The starting design is a 63-residue minibinder whose three helices sit against a bacterial FCP1 homology domain-containing protein.

Target sequence: MTTLRMSTLPKTWVLDVDGTIVVHNGHLRPVGDELLPGVKEFFASLPPQDVVVLLTARKKEIGPRLEAFLTDHHIRFDTILYGMPAGERILVNDCKPSGLPTAFAINKKRDEPLSIHVVRDETL

Starting binder sequence: GPEGFTPDDQEFLAALMEIAEYVEKNGDERDEELERLLDQAVEALERAPNEMAVMDYYAALVA

Binder F12, L16, L38 and M55 gather around target L28, whose backbone hydrogen-bonds to binder Y58. Binder M52 and M55 lie against target I62 and R65, while binder D28, E51 and D56 form salt bridges with target R29, K59 and R65, respectively. All structures and binding outcomes here are computed predictions, not measurements. Mutated positions always belong to the binder.

## Variant 1

Which direction does predicted binding move with V to L at position 42, E to D at 51 and D to I at 56?

Result: Sharply downward from the start, with no reliable pose. D51 has less reach toward target K59, I56 cannot pair with target R65, and L42 adds bulk near target N25 and L28. Any of these could contribute.

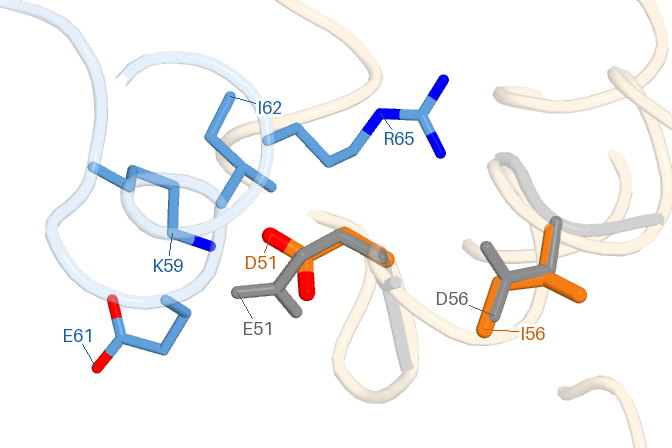
E to D at 51 and D to I at 56, overlaid on the earlier pose near target K59, E61, I62 and R65, with old side chains gray, new ones orange and target residues blue. In every panel, a dashed line is a polar contact in that particular model; the text counts only contacts that most of the models share.

## Variant 2

Would you expect D to W at position 28 and Y to F at 58 to loosen the starting design's hold?

Result: Yes, the predicted hold loosens greatly, and placement becomes uncertain. W28 lacks the charge that pairs with target R29, and F58 lacks the hydroxyl that likely bonds to the target L28 backbone.

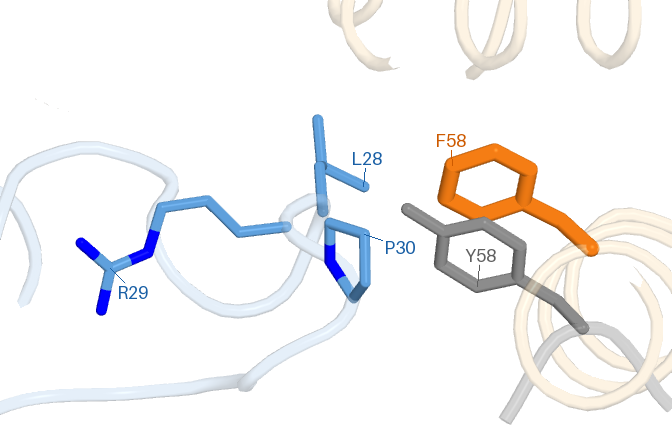
Y to F at 58, beside target L28, R29 and P30.

## Variant 3

Is D to T at position 39, with L to F at 45, favourable or unfavourable for binding?

Result: Strongly unfavourable in the model, which finds no convincing complex. In the start, D39 only grazes target N25, and L45 target K59 and I62, so the contacts do not explain the drop.

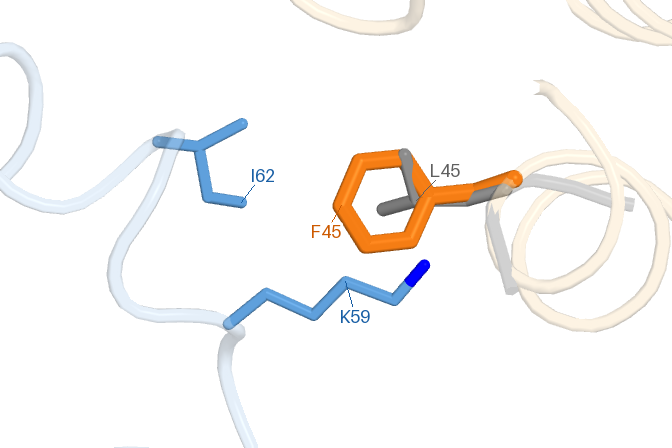
L to F at 45, beside target K59 and I62.

## Variant 4

Which way does predicted binding move with I to W at position 19 and V to R at 42?

Result: Far below the start, without a dependable pose. Both original side chains lightly touch target L28, so larger ones may crowd the space around it.

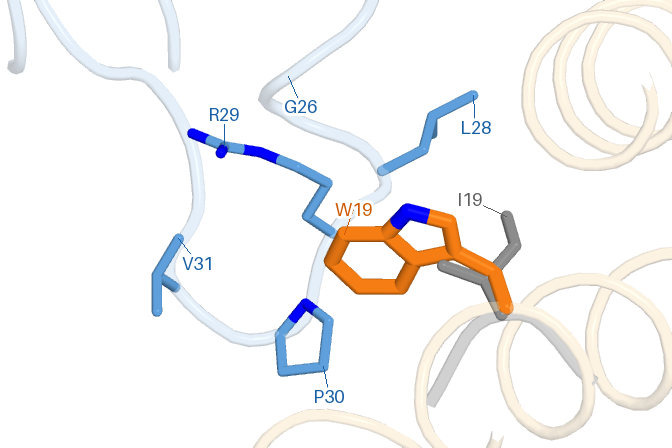
I to W at 19, overlaid on the earlier pose near target L28, R29 and P30.

## Variant 5

Would you expect V to T at position 62 to loosen the hold?

Result: No, the predicted hold tightens, and this becomes the current lead. Threonine, similar in size but polar, touches target P30 less than valine does. Meanwhile, binder Y58 gains packing against P30, and binder L45 gains packing and a backbone hydrogen bond with target K59. The benefit may come from this resettling.

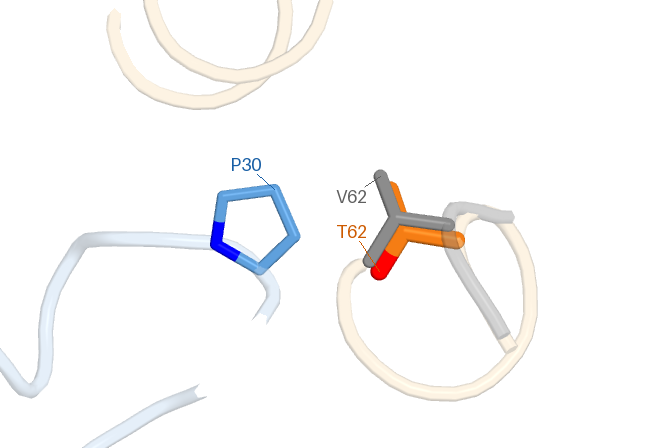
V to T at 62, beside target P30.

## Variant 6

Is V to A at position 42 favourable or unfavourable for binding?

Result: Unfavourable, as modelled against the current lead. Either residue only brushes target N25 and L28. Elsewhere, binder I19 gains packing with target R29, but binder L45 loses it with target K59 and I62, as does binder E51 with target E61. Valine may help position the helices.

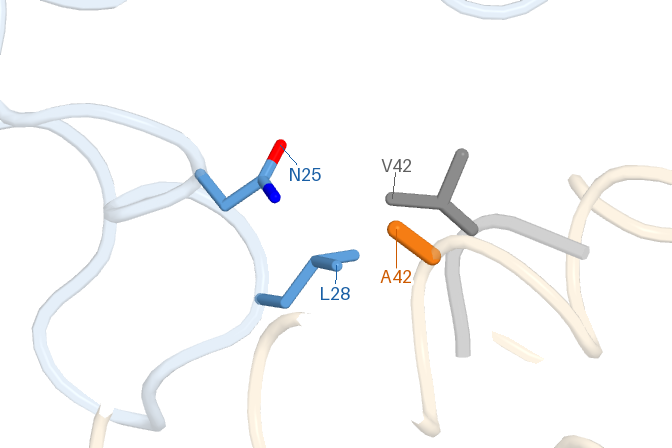
V to A at 42, beside target N25 and L28.

## Variant 7

Which direction does predicted binding move with E to Q at position 46 and E to A at 51?

Result: Upward, and both mutations join T62 in the current lead. Position 46 stays in faint contact with target K59. A51 gives up a salt bridge to K59 and packing with target E61 and I62, but also removes a negative charge beside E61. Reduced repulsion may outweigh those losses, though neither mutation is tested alone.

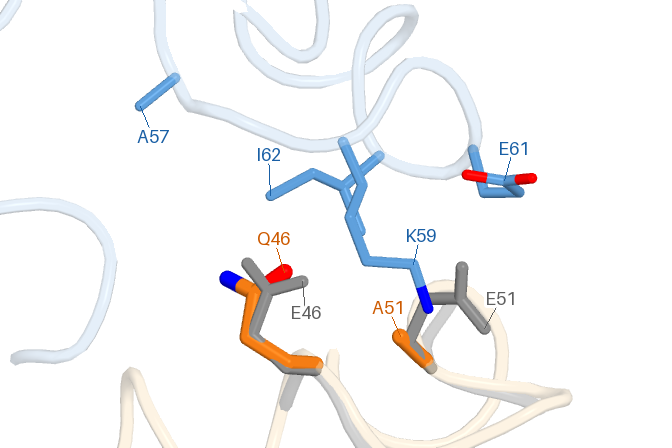
E to A at 51 and E to Q at 46, near target K59, E61 and I62.

## Variant 8

Would you expect D to T at position 56 to loosen the current lead's hold?

Result: Yes, it is predicted to loosen. The salt bridge to target R65 disappears, and neutral T56 finds no lasting contact, probably leaving that arginine short of a partner. Binder L38 also loses its packing against target L28.

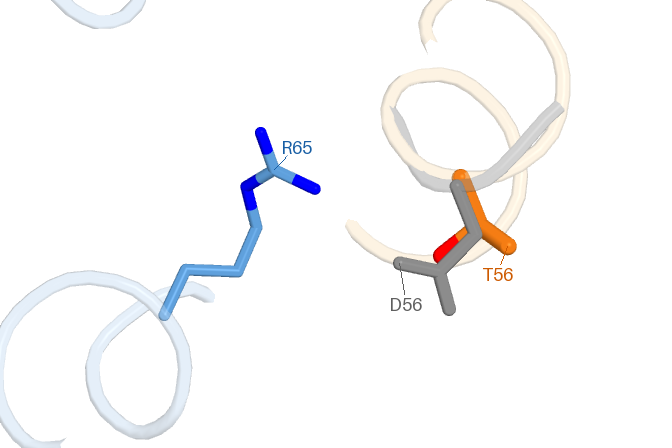
D to T at 56, beside target R65.

## Variant 9

Are L to E at position 38, V to A at 42 and M to L at 55 together favourable or unfavourable?

Result: Unfavourable for predicted binding. E38 trades target L28 for packing with target N25 and a salt bridge to target R29, while binder D28 loses its own bridge to R29. L55 keeps target I62 and R65 but loses H27 and L28. Thinner packing around L28 is a plausible cause, though A42 already hurts alone.

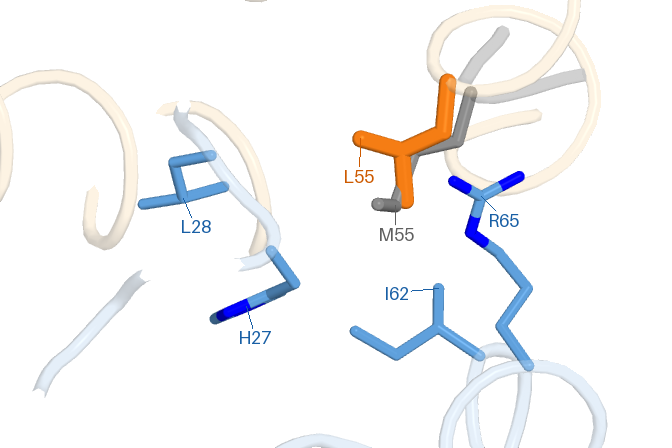
M to L at 55, near target H27, L28, I62 and R65.

## Variant 10

Where does predicted binding go with L to M at position 38, A to I at 41 and M to E at 55?

Result: Steeply downward, with no trustworthy pose. All three positions border target L28 in the current lead. Placing a charge where methionine packs is probably costly, and I41 may add crowding.

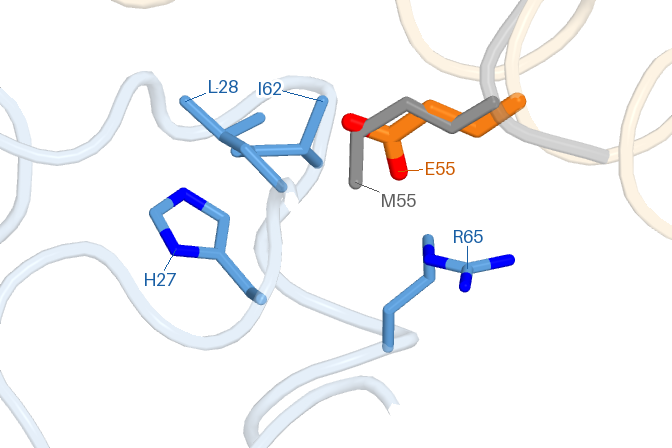
M to E at 55, overlaid on the earlier pose near target H27, L28, I62 and R65.

## Variant 11

Would you expect I to M at position 19 and Y to W at 58 to loosen the hold?

Result: Yes, severely, in a prediction that leaves the pose unresolved. Y58 bonds to the target L28 backbone and rests against target R29 and P30, a stretch that I19 also skims. Tryptophan may not reproduce that fit, but methionine could share the blame.

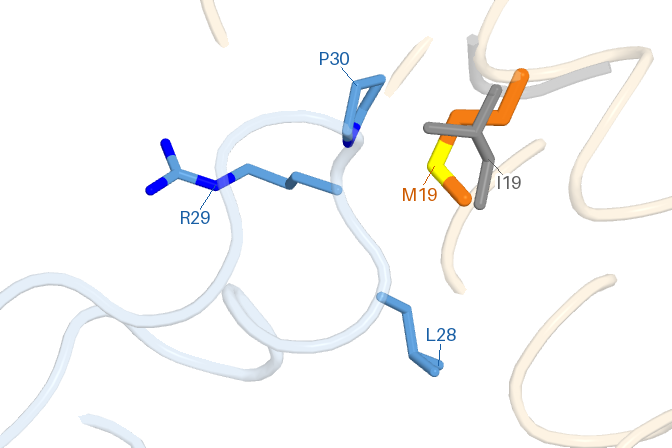
I to M at 19, beside target L28, R29 and P30.

## Variant 12

Is L to E at position 16, with D to T at 56, favourable or unfavourable?

Result: Highly unfavourable for predicted binding, with no credible placement. E16 puts a charge where leucine meets hydrophobic target L28, likely compounding the loss of the salt bridge to target R65.

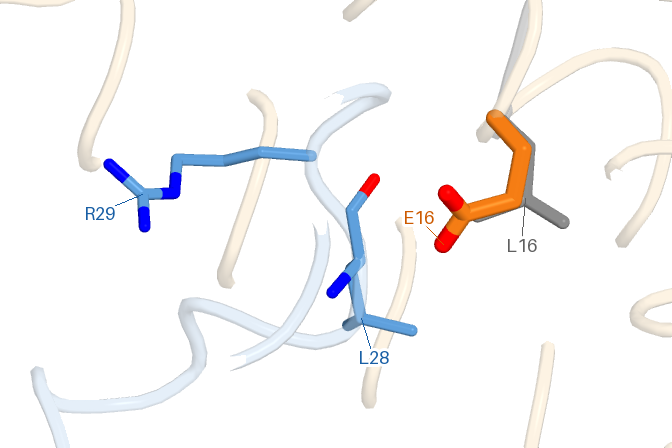
L to E at 16, overlaid on the earlier pose near target L28 and R29.

## Variant 13

Which direction does predicted binding move with D to T at position 28, L to K at 45 and A to P at 48?

Result: Far downward, and no clear pose emerges. T28 cannot form the salt bridge with target R29, K45 may repel target K59 where leucine packs, and P48 may distort the neighbouring binder loop. Their effects cannot be separated.

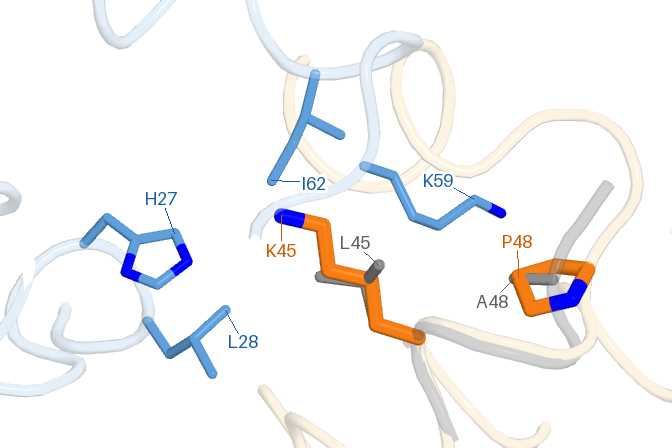
L to K at 45 and A to P at 48, overlaid on the earlier pose near target K59 and I62.

## Variant 14

Would you expect V to I at position 23, M to D at 52 and D to T at 56 to loosen the hold?

Result: No, the modelled hold tightens, and all three enter the current lead. I23 reaches target R29, where V23 has no steady contact. D52 replaces methionine's packing against target P64 and R65 with a salt bridge to R65, packing against target E61, and backbone hydrogen bonds to both. T56 now hydrogen-bonds to R65, although binder L38 loses its packing with target L28. Harmful alone, T56 may be acceptable here because D52 takes over the charge pairing.

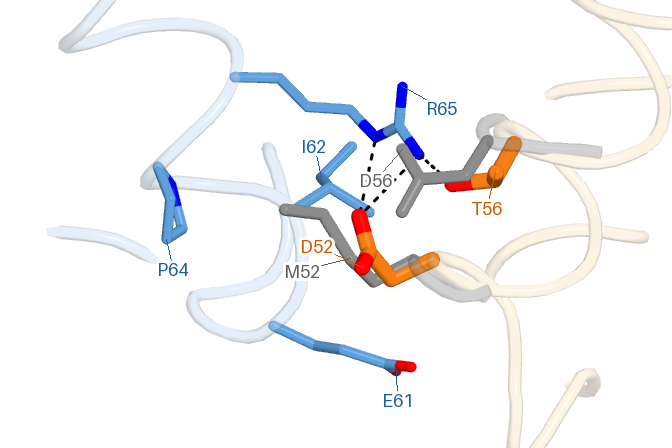
M to D at 52 and D to T at 56, near target E61, I62, P64 and R65.

## Variant 15

Is M to E at position 55, by itself, favourable or unfavourable?

Result: Very unfavourable in the prediction, with no settled pose. M55 lies across target H27, I62 and R65. Despite the nearby positive charge, this spot appears to need nonpolar packing.

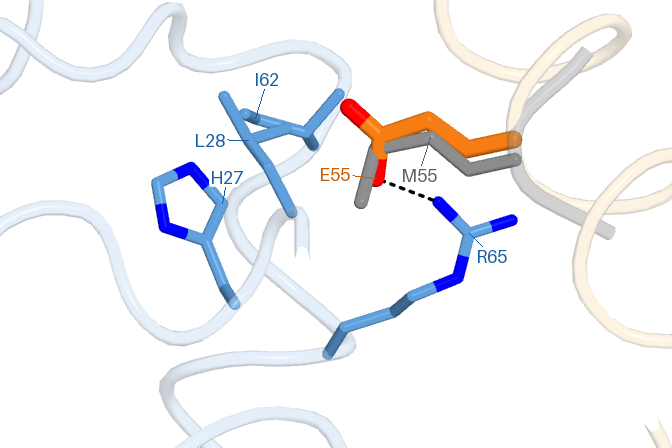
M to E at 55, near target H27, L28, I62 and R65.

## Variant 16

Which way does predicted binding move with D to L at position 52?

Result: Downward. L52 packs against target E61, I62 and R65 and keeps the backbone hydrogen bond to E61. However, R65 loses its salt bridge and backbone bond with position 52, plus its hydrogen bond with binder T56. Extra packing apparently cannot replace this polar network.

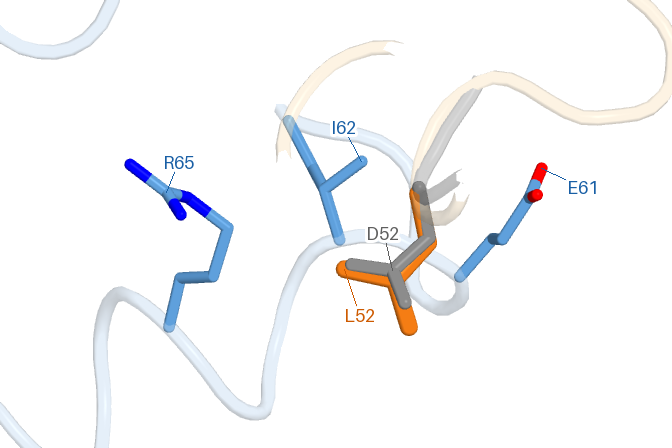
D to L at 52, beside target E61, I62 and R65.

## What the target wants

The best design is variant 14, predicted to bind far better than the start. It carries the new residues I23, Q46, A51, D52, T56 and T62.

Final binder sequence: GPEGFTPDDQEFLAALMEIAEYIEKNGDERDEELERLLDQAVEALQRAPNADAVMTYYAALTA

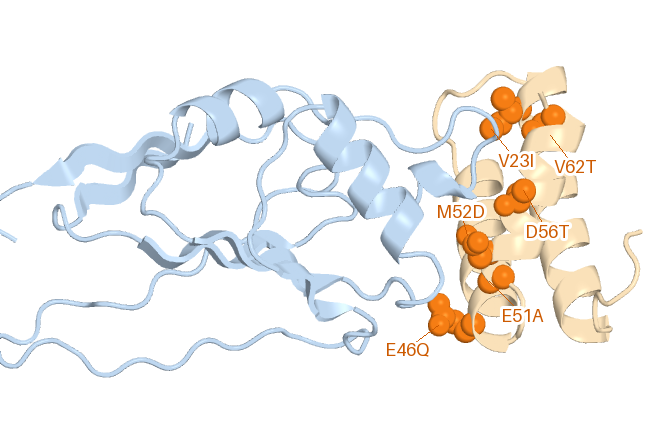
The final complex, with the target pale blue, the binder pale orange and side chains that differ from the start as orange spheres.

Around target L28, R29 and P30, the predictions favour a binder with hydrophobic F12, L16 and I23, an acidic D28, a hydrogen-bonding Y58 and a small, polar T62. Binder V42 does better than alanine beside target N25, and L45 supplies packing against target K59. At target R65, they favour a nonpolar M55 alongside an acidic partner, best supplied here by D52 with T56. Neutral binder residues at 46 and 51 are favoured as a pair.

The predictions argue against glutamate at binder position 55 and against leaving target R65 without a salt bridge. More tentatively, since these mutations come only in combinations, they discourage charge at binder positions 16, 38 and 45, added bulk at 19, 41, 42 and 45, and replacing D28 or Y58.